Side-chain swaps in an antibody Fv against a Sparassis crispa GSKIP domain-containing protein

Target sequence: MASDPPDGEFLPFVYSELTNALREQEAFGIKNAAITHFSSFEAVAHVVLLEGRTVVVSLTSRGYTLGVEPERDDPDAAEPFGTTFESIEALLQCVSPMYLAARQAALSSKLGLLS

Starting antibody: VH: EVQLVESGGGLIQPGGSLRLSCVVSGFTVSDNLMSWIRQAPGKGLEWVSVIDTLGDTSYADSVKGRFTISRDSSQNTLYLQMNSLRAEDTAVYYCARRTLIDFAWGQGTLVTVSS VL: DIQMTQSPSPLSASVGDRVTITCQASQDIYNILNWYQQKPGKAPKLLIHDASSLEAGVPSRFSGSGSGTDFTFTISSLQPEDIATYYCQQDFSYPLTFGGGTKVEIK

Predicted structure:
């Protein structure tokens, strides 16, 4: 059963989780993000991909969902709108080829430091 | 370095028009949530307008219908078109960039509306 | 619109004093509140976001607390360079709104 919404003095879990997940990506994996609205059950952000286009990302108890408002010349292009992902990383890997390159670069740099 | 530099302020008569510019560097204007905030001499701060990464805009009631926020990515510039100016629009106008963890402001440009 | 009521204004204190500024929102804004410092002739500078999270480079003598409708900003030991006007700002919903400001002066 879904939990009750938090009290008005506590941040909704979905807001905190989405905010933290996107902050982790700002250094390497995305250009920018902003939370646009939230409730006790859903948080929504506009995410500017490294490719320079904005996607809408929603977080609920079911996971991260790619929104339905694409900024494309071809709105019928094969975007997986409505698809739910277990993590922001999985969502970004699906929609952002430059994200994969940025993660590889960051991982290679970190391994060099550890060796 | 993130920088925001406002210009275009000056002395104008009531009913006149003025266009403010904010040239930004260190980020792309269209990848960010951008705002105008103003401060009347000796008074507090008042939010004026915002434009998000999808181009959706919002305005304070005091300026709605008279002011228009816009941007030009090729010149990396945020604009505020101010029409039907009134004495109460006299203020220093700041542009600002909002991210998940920061709210960076420019130095401001003074608009004086006086007969 | 969410009204932000800030007190005291103005405030005079001595170097080394603990300074406390309060801010009250007209409705619940969770902890989505920022604190700014504005020195004369300068743009506001964000010190604290989300009620209590210090911005990078902000001295540890600055702190914030609270949630819901009641928020507190504290300077644990006032320094001469802390002369400024301080603003709270709710970041929960548009229109974004600011407290009226607290001008802090040294006696």
């Amino acid at each position: 059963m879904a939990s009750d919404p938090p009290d008005g003095e506590f941040l909704p879990f979905v807001y905190s989780e989405l905010t933290n997940a996107l902050r982790e990506q700002e250094a390497f994996g995305i250009k920018n993000a902003a939370i646009t609205h939230f409730s006790s059950f859903e948080a929504v952000a506009h995410v500017v991909l490294l490719e320079g286009r904005t996607v809408v990302v929603s977080l609920t108890s079911r996971g991260y969902t790619l929104g339905v408002e694409p900024e494309r010349d071809d709105p019928d292009a094969a975007e997986p709108f409505g698809t739910t992902f277990e993590s922001i990383e999985a969502l970004l890997q699906c929609v952002s080829p430059m994200y994969l390159a940025a993660r590889q670069a960051a991982l290679s740099s970190k391994l060099g430091l550890l060796s | 370095e993130v920088q925001l530099v406002e210009s275009g302020g000056g002395l104008i008569q009531p009913g006149g028009s003025l266009r403010l510019s904010c040239v930004v560097s260190g980020f792309t204007v269209s990848d960010n949530l951008m705002s105008w905030i103003r401060q009347a001499p000796g008074k507090g701060l008042e939010w004026v307008s915002v434009i998000d990464t999808l181009g959706d805009t919002s305005y304070a009631d005091s300026v709605k219908g008279r002011f228009t926020i816009s941007r030009d990515s090729s010149q990396n510039t945020l604009y505020l078109q101010m029409n039907s100016l009134r004495a109460e629009d006299t203020a220093v106008y700041y542009c600002a960039r909002r991210t998940l963890i920061d709210f960076a402001w420019g130095q401001g440009t003074l608009v004086t509306v006086s007969s | 619109d969410i009204q932000m009521t800030q007190s005291p204004s103005p405030l005079s204190a001595s170097v080394g004093d603990r300074v406390t500024i309060t801010c009250q929102a007209s409705q619940d804004i969770y902890n989505i509140l920022n604190w700014y410092q504005q020195k004369p002739g300068k743009a506001p500078k964000l010190l604290i976001h989300d009620a209590s999270s210090l911005e990078a480079g902000v001295p540890s003598r600055f702190s914030g607390s609270g949630s819901g409708t009641d928020f507190t900003f504290t300077i644990s030991s006032l320094q001469p360079e802390d002369i400024a006007t301080y603003y709270c700002q709710q970041d929960f919903s548009y229109p974004l709104t600011f407290g009226g400001g607290t001008k802090v002066e040294i006696k």

The site spans an N-terminal loop of the target (Pro6 to Pro12), a helix (Tyr15 to Glu26), and strands carrying Lys31 to Ile35, Phe38, His46, Val48 and Thr54. VH meets the strands and the helix, while VL reaches the loop, the helix and Phe38. Residues are numbered sequentially along each chain, not by an antibody convention.

All structures and binding changes described here are computational predictions, not experimental observations. Each variant is built from and compared with the current lead, the best design up to that point.

Variant 1. What does VH Leu100Tyr, in CDR-H3, do to binding? Result: The swap is predicted to be severely damaging. Leucine nestles among target Leu22, Arg23, Glu26 and Ala33, where helix meets strand, and its backbone hydrogen-bonds to Arg23. With tyrosine, the complex cannot be modelled reliably. A long, rigid ring probably does not fit this recess. The starting design remains the lead.

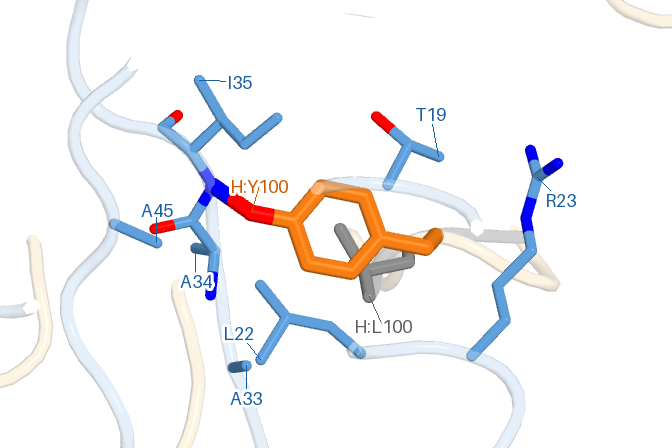
VH Leu100Tyr near target Leu22, Arg23 and Ala33, with the old side chain gray, the new one orange and target residues blue. The close-ups each come from a single predicted structure, whose polar contacts are dashed; the text goes by what most predictions agree on, which may be fewer bonds.

Variant 2. How does VH Asp31Glu, in CDR-H1, compare? Result: Predicted binding is improved. Aspartate forms a salt bridge with target Lys31, touches Val48 and hydrogen-bonds through its backbone to target Asn32. Glutamate keeps all of this and also lies against Lys31. Its extra methylene plausibly adds nonpolar contact while preserving the charge pair. This variant becomes the current lead.

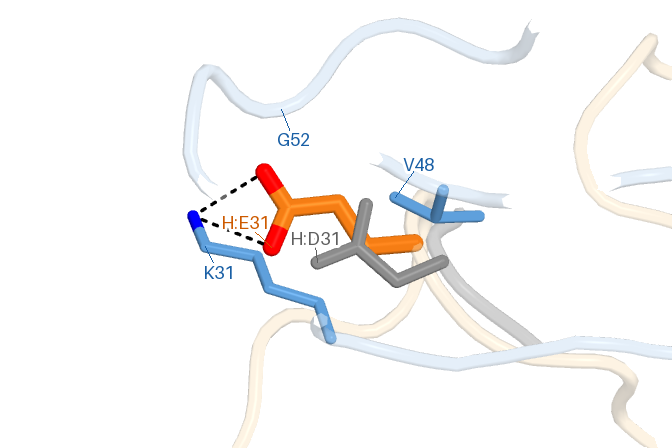
VH Asp31Glu with target Lys31, Val48 and Gly52.

Variant 3. What follows from combining VL Tyr30Gly, in CDR-L1, with VL His49Gln, in the framework? Result: The pair is predicted to be strongly deleterious and is dropped. Tyr30 rests against target Phe10, Leu11, Pro12 and Phe38, whereas His49 only grazes Arg23. No dependable binding arrangement emerges for the variant. Removing the ring from that hydrophobic patch is the likelier cause, though the two swaps are not separated.

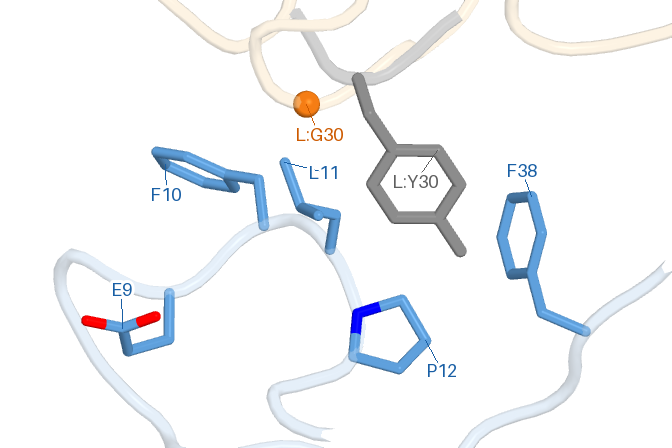
VL Tyr30Gly beside target Phe10, Leu11, Pro12 and Phe38.

Variant 4. What is the effect of VH Leu54Tyr, in CDR-H2? Result: Predicted binding is reduced, so leucine stays. Leucine lies on target His46 and Thr54. Tyrosine retains these, reaches Glu69 and Arg72, and adds hydrogen bonds to the Thr54 backbone and, through its own backbone, to Arg72. The richer contacts do not explain the decline. One possibility is that its hydroxyl gives up more in contact with water than it regains at the interface.

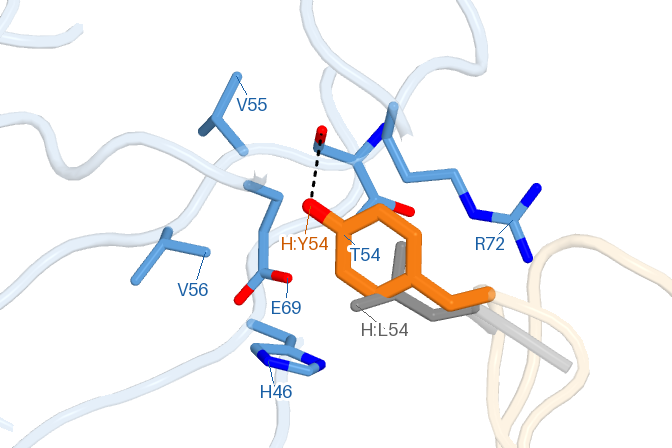
VH Leu54Tyr with target His46, Thr54, Glu69 and Arg72.

Variant 5. How do VH Leu100Ile and VL Phe92Tyr, in CDR-L3, fare together? Result: The combination is predicted to be neutral, and neither swap is kept. Isoleucine preserves contact with target Leu22, Arg23 and Glu26 and the backbone bond to Arg23. It also reaches Thr19 and Ile35, and trades packing against Ala33 for a hydrogen bond between backbones. VL Tyr92 meets Phe38 as phenylalanine does, and VH Thr53 settles against target Thr54. Both swaps look conservative, although opposing effects could cancel.

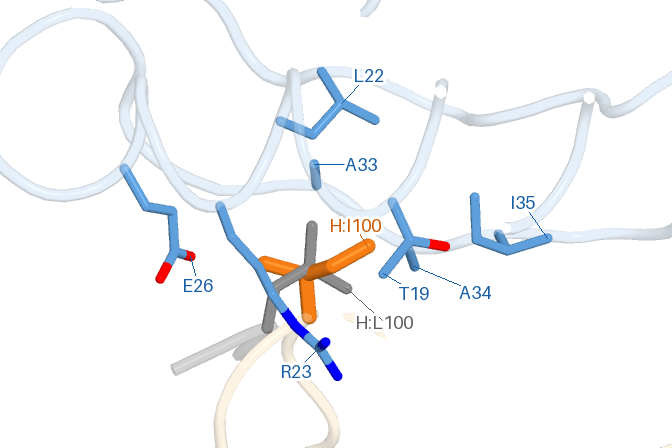
VH Leu100Ile among target Thr19, Leu22, Arg23, Glu26, Ala33 and Ile35.

Variant 6. What happens with VH Asp52Ile, in CDR-H2? Result: Predicted binding is sharply reduced, and the swap is discarded. Aspartate only brushes target His46, yet the isoleucine variant has no trustworthy modelled placement. So faint a contact does not account for the loss. Aspartate may support the shape of its loop, or the branched hydrophobic replacement may crowd a polar spot.

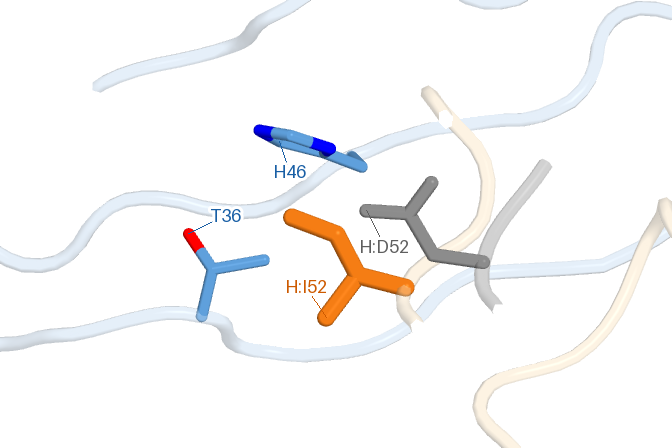
VH Asp52Ile near target Thr36 and His46.

Variant 7. What does VH Thr99Ser, in CDR-H3, change? Result: Predicted binding is essentially unchanged, and the lead keeps threonine. Threonine skims target Asn32, while serine makes similarly faint contact with Glu26, Asn32 and Ala33. The methyl group that distinguishes them seems to contribute little.

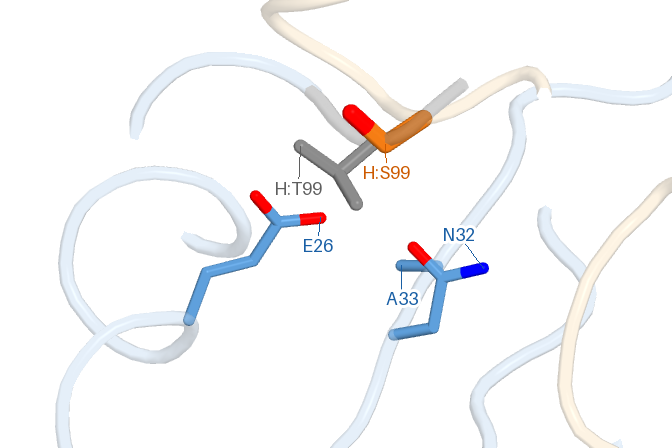
VH Thr99Ser with target Glu26, Asn32 and Ala33.

Variant 8. How does VH Leu100Thr perform? Result: This swap is predicted to be deleterious and is not adopted. Threonine keeps the backbone bond to target Arg23, still touches Ala33, and adds hydrogen bonds to Glu26 and the Ala33 backbone. However, it gives up leucine's packing with Leu22, Arg23 and Glu26.

The interface also shifts. VH Leu33 and Asp52 gain contact with target Ala34 and His46, respectively, while VH Ile101 loses Arg23, VL Tyr30 loses Phe38 and VL Ile32 loses Leu11. Taken with the tyrosine and isoleucine variants, this suggests that the recess suits a medium-sized aliphatic group, for which hydrogen bonds are a poor substitute.

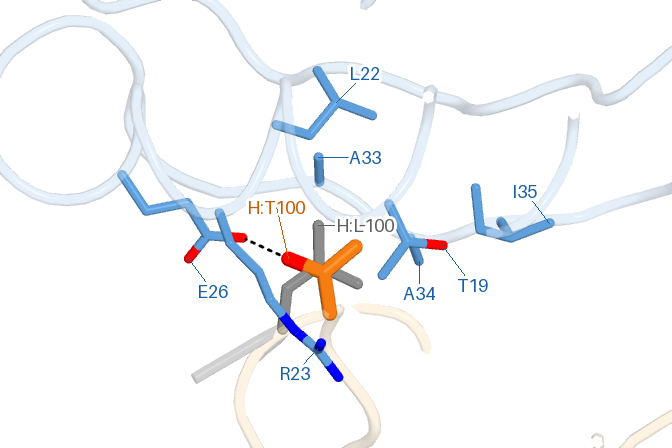
VH Leu100Thr with target Leu22, Arg23, Glu26 and Ala33.

Variant 9. What comes of VL Ile32Val, in CDR-L1? Result: Predicted binding is reduced, and isoleucine is retained. Isoleucine spans target Leu11, Tyr15 and Phe38, but valine holds on to Tyr15 alone. Being a carbon smaller, it apparently cannot fill the space between these hydrophobic side chains.

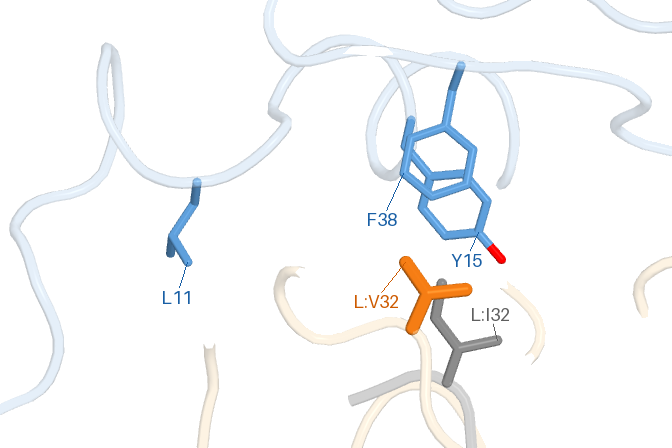
VL Ile32Val facing target Leu11, Tyr15 and Phe38.

Variant 10. How does the design respond to VL Asp28Trp, in CDR-L1? Result: The swap is predicted to be beneficial. Aspartate touches target Gly8 in the starting design but has no lasting contact in the current lead. Tryptophan lies against Glu9, and nearby VL Tyr30 gains contact with Gly8. The broad indole probably covers more of the loop, and removing a negative charge near target Asp7 and Glu9 may also help. The variant takes over as lead, carrying VH Glu31 with it.

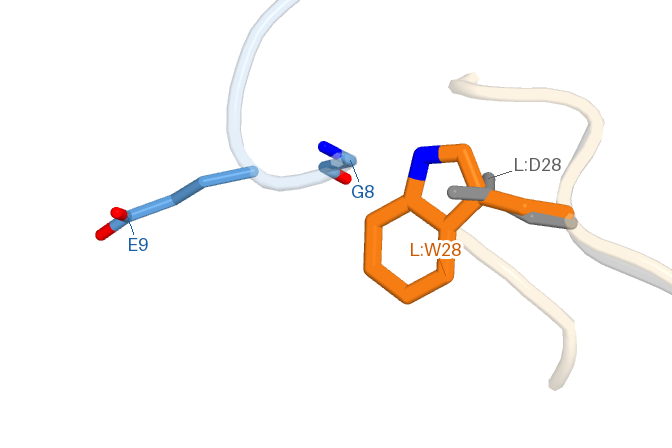
VL Asp28Trp beside target Gly8 and Glu9.

Variant 11. What does VH Leu33Tyr, in CDR-H1, bring? Result: It is predicted to be tolerated, with no clear gain, so the lead stands. Leucine sits at the fringe of target Asn32 and Ala34. Tyrosine presses against Ala34 and hydrogen-bonds to His46. There appears to be room for the ring, but the new bond may merely replace one with water.

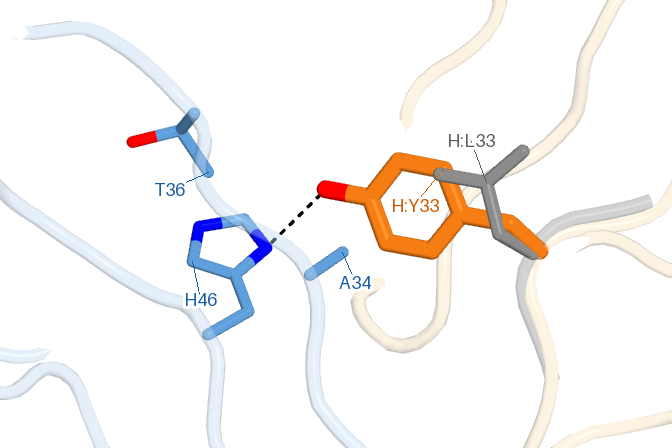
VH Leu33Tyr with target Ala34, Thr36 and His46.

Variant 12. What is the joint effect of VL Glu55Lys, in CDR-L2, and VL Phe92Ile? Result: Together they are predicted to be advantageous, and both enter the lead. Neither glutamate nor lysine at VL 55 makes persistent contact with the target. VL Ile92 touches Phe38 just as phenylalanine does, and VL Tyr30 loses its contact with Gly8. These contacts leave the gain unexplained. Lysine might complement the acidic target at a distance, or isoleucine might fit more comfortably, but neither swap can be credited alone.

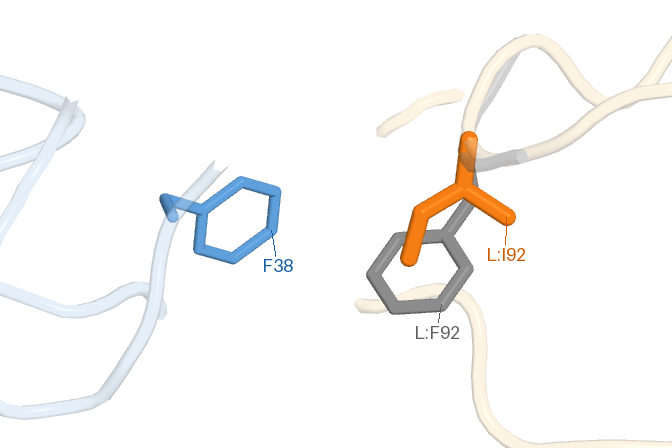
VL Phe92Ile next to target Phe38.

Variant 13. Where does VH Leu54Val leave the design? Result: Predicted binding is about the same, and the swap is not carried forward. In the current lead, leucine contacts target His46, Thr54 and Glu69. Valine keeps Thr54 and exchanges the others for Pro70. A smaller hydrophobic group seems able to find comparable support here.

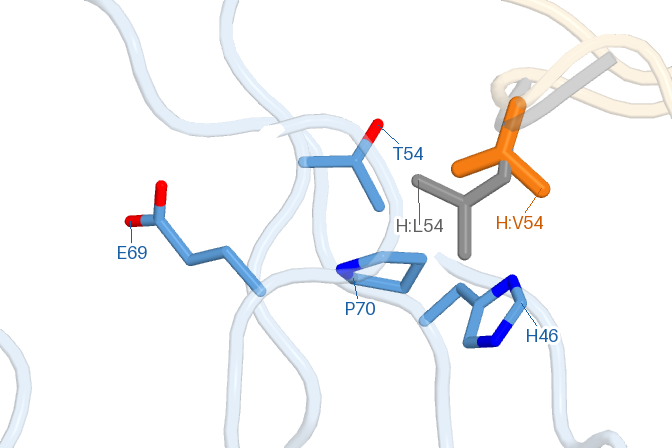
VH Leu54Val with target His46, Thr54, Glu69 and Pro70.

Variant 14. What happens when the swap is VL Tyr30Phe? Result: The change is predicted to be neutral, leaving tyrosine in the lead. Phenylalanine preserves the contacts with target Phe10, Leu11, Pro12 and Phe38 and adds Glu9. The ring therefore seems to do the work, with the hydroxyl dispensable.

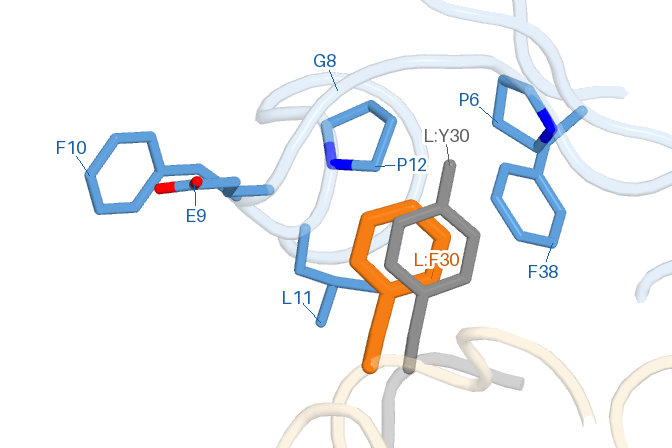
VL Tyr30Phe alongside target Glu9, Phe10, Leu11, Pro12 and Phe38.

Variant 15. How do VH Glu31Ser and VL Ile32Gln act in combination? Result: They are predicted to be highly damaging, and both are set aside. The variant's position on the target is too uncertain to read contacts from. Serine cannot form glutamate's salt bridge with target Lys31, and glutamine puts a polar amide where isoleucine meets Leu11, Tyr15 and Phe38. Either could be costly, and their shares are unknown.

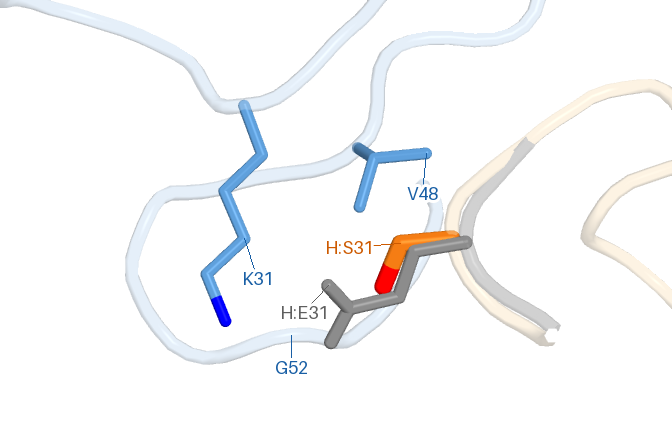
VH Glu31Ser near target Lys31, Val48 and Gly52.

Variant 16. What difference does VH Leu54Phe make? Result: Predicted binding is effectively unchanged, so the current lead continues. Phenylalanine keeps leucine's contacts with target His46, Thr54 and Glu69 and extends to Val56. Since this ring is accommodated, tyrosine's predicted penalty more plausibly stems from its hydroxyl than from bulk, although that swap was made in an earlier lead.

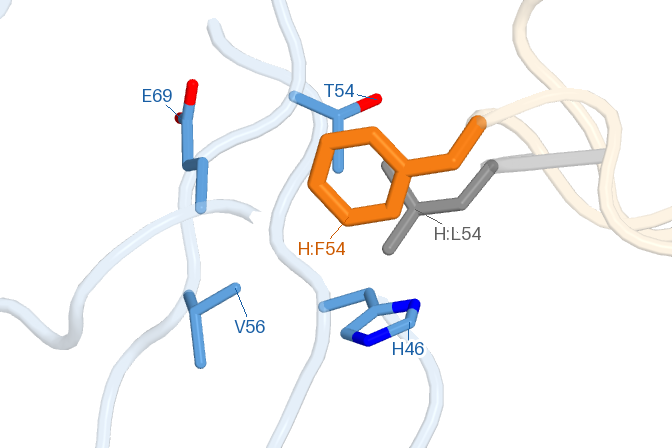
VH Leu54Phe with target His46, Thr54, Val56 and Glu69.

Variant 17. What is the outcome of VL Tyr30Met? Result: A large drop in binding is predicted, and tyrosine stays. With methionine in place of the ring that meets target Phe10, Leu11, Pro12 and Phe38, no convincing complex is obtained. Given the phenylalanine variant, hydrophobicity alone appears insufficient. This patch likely needs a flat, rigid aromatic face, which a flexible thioether cannot supply.

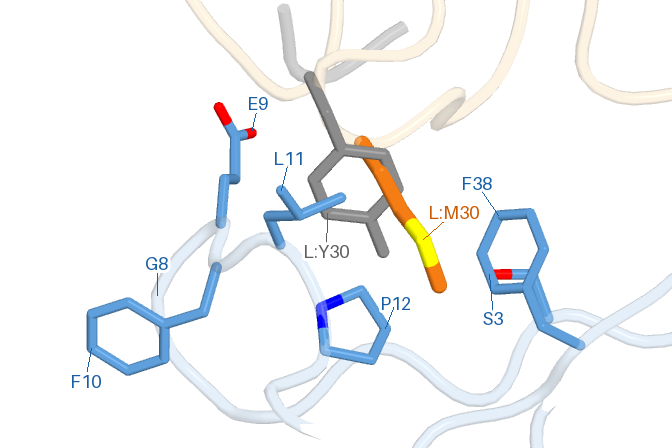
VL Tyr30Met near target Phe10, Leu11, Pro12 and Phe38.

Variant 18. How does VH Leu54Ser fare? Result: It is predicted to be deleterious, and leucine remains. Serine loses the contacts with target Thr54 and Glu69 and only just reaches His46. Neighbouring VH Thr53 also loses its hydrogen bond to target Thr54. Across the swaps at VH 54, nonpolar side chains of differing size are tolerated in the predictions, while the hydroxyl-bearing ones do worse.

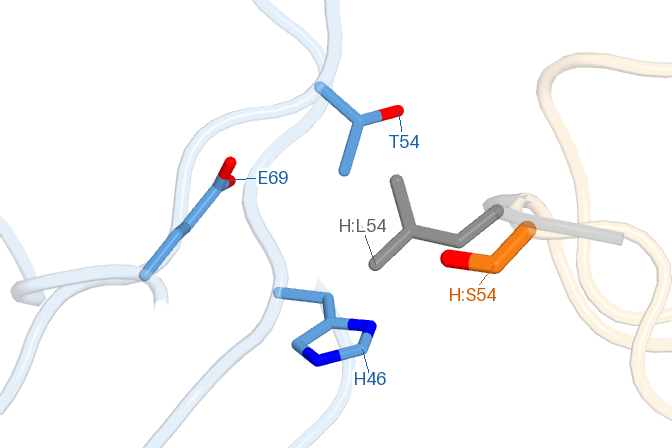
VH Leu54Ser with target His46, Thr54 and Glu69.

The best design overall is variant 12, which combines VH Asp31Glu with VL Asp28Trp, Glu55Lys and Phe92Ile. Its predicted binding is greatly improved over the start, and its interface is modelled with confidence.

Final antibody: VH: EVQLVESGGGLIQPGGSLRLSCVVSGFTVSENLMSWIRQAPGKGLEWVSVIDTLGDTSYADSVKGRFTISRDSSQNTLYLQMNSLRAEDTAVYYCARRTLIDFAWGQGTLVTVSS VL: DIQMTQSPSPLSASVGDRVTITCQASQWIYNILNWYQQKPGKAPKLLIHDASSLKAGVPSRFSGSGSGTDFTFTISSLQPEDIATYYCQQDISYPLTFGGGTKVEIK

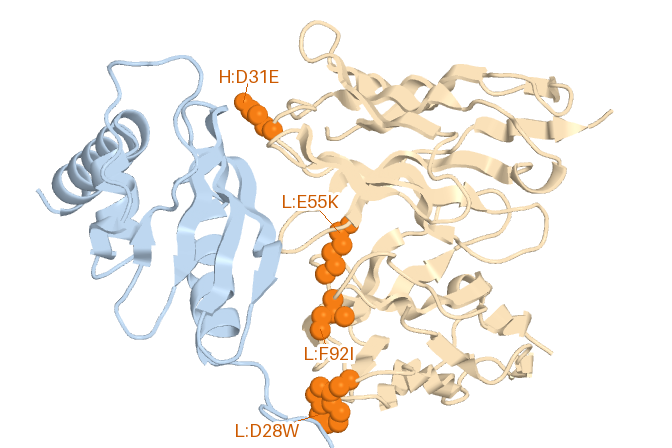
The whole final complex, with the target pale blue, the antibody pale orange and side chains that differ from the start as orange spheres.

For this target, the predictions favor well-fitted hydrophobic side chains supported by salt bridges. In VL, they favor an aromatic ring at 30 against target Phe10, Leu11, Pro12 and Phe38, and isoleucine at 32 between Leu11, Tyr15 and Phe38. Tryptophan at VL 28 extends the interface to target Pro6 and Glu9. VL Lys55 and Ile92 are favored as a pair.

In VH, they favor leucine, or probably isoleucine, at 100 beside target Leu22 and Arg23, glutamate at 31 opposite target Lys31, and leucine, valine or phenylalanine at 54 over target Thr54. VH Asp52 is best kept despite its slight contact, while VH 33 and 99 allow some variation. The final model also retains the salt bridge from VL Asp50 to target Arg23 and the hydrogen bonds from VH Asn32 and Thr53 to target Asn32 and Thr54, though no swap tests them.

The predictions argue against losing the ring at VL 30, shrinking VL 32, placing isoleucine at VH 52, or putting tyrosine or a small polar residue at VH 54 or 100. Extra hydrogen bonds alone are no sign of better predicted binding here.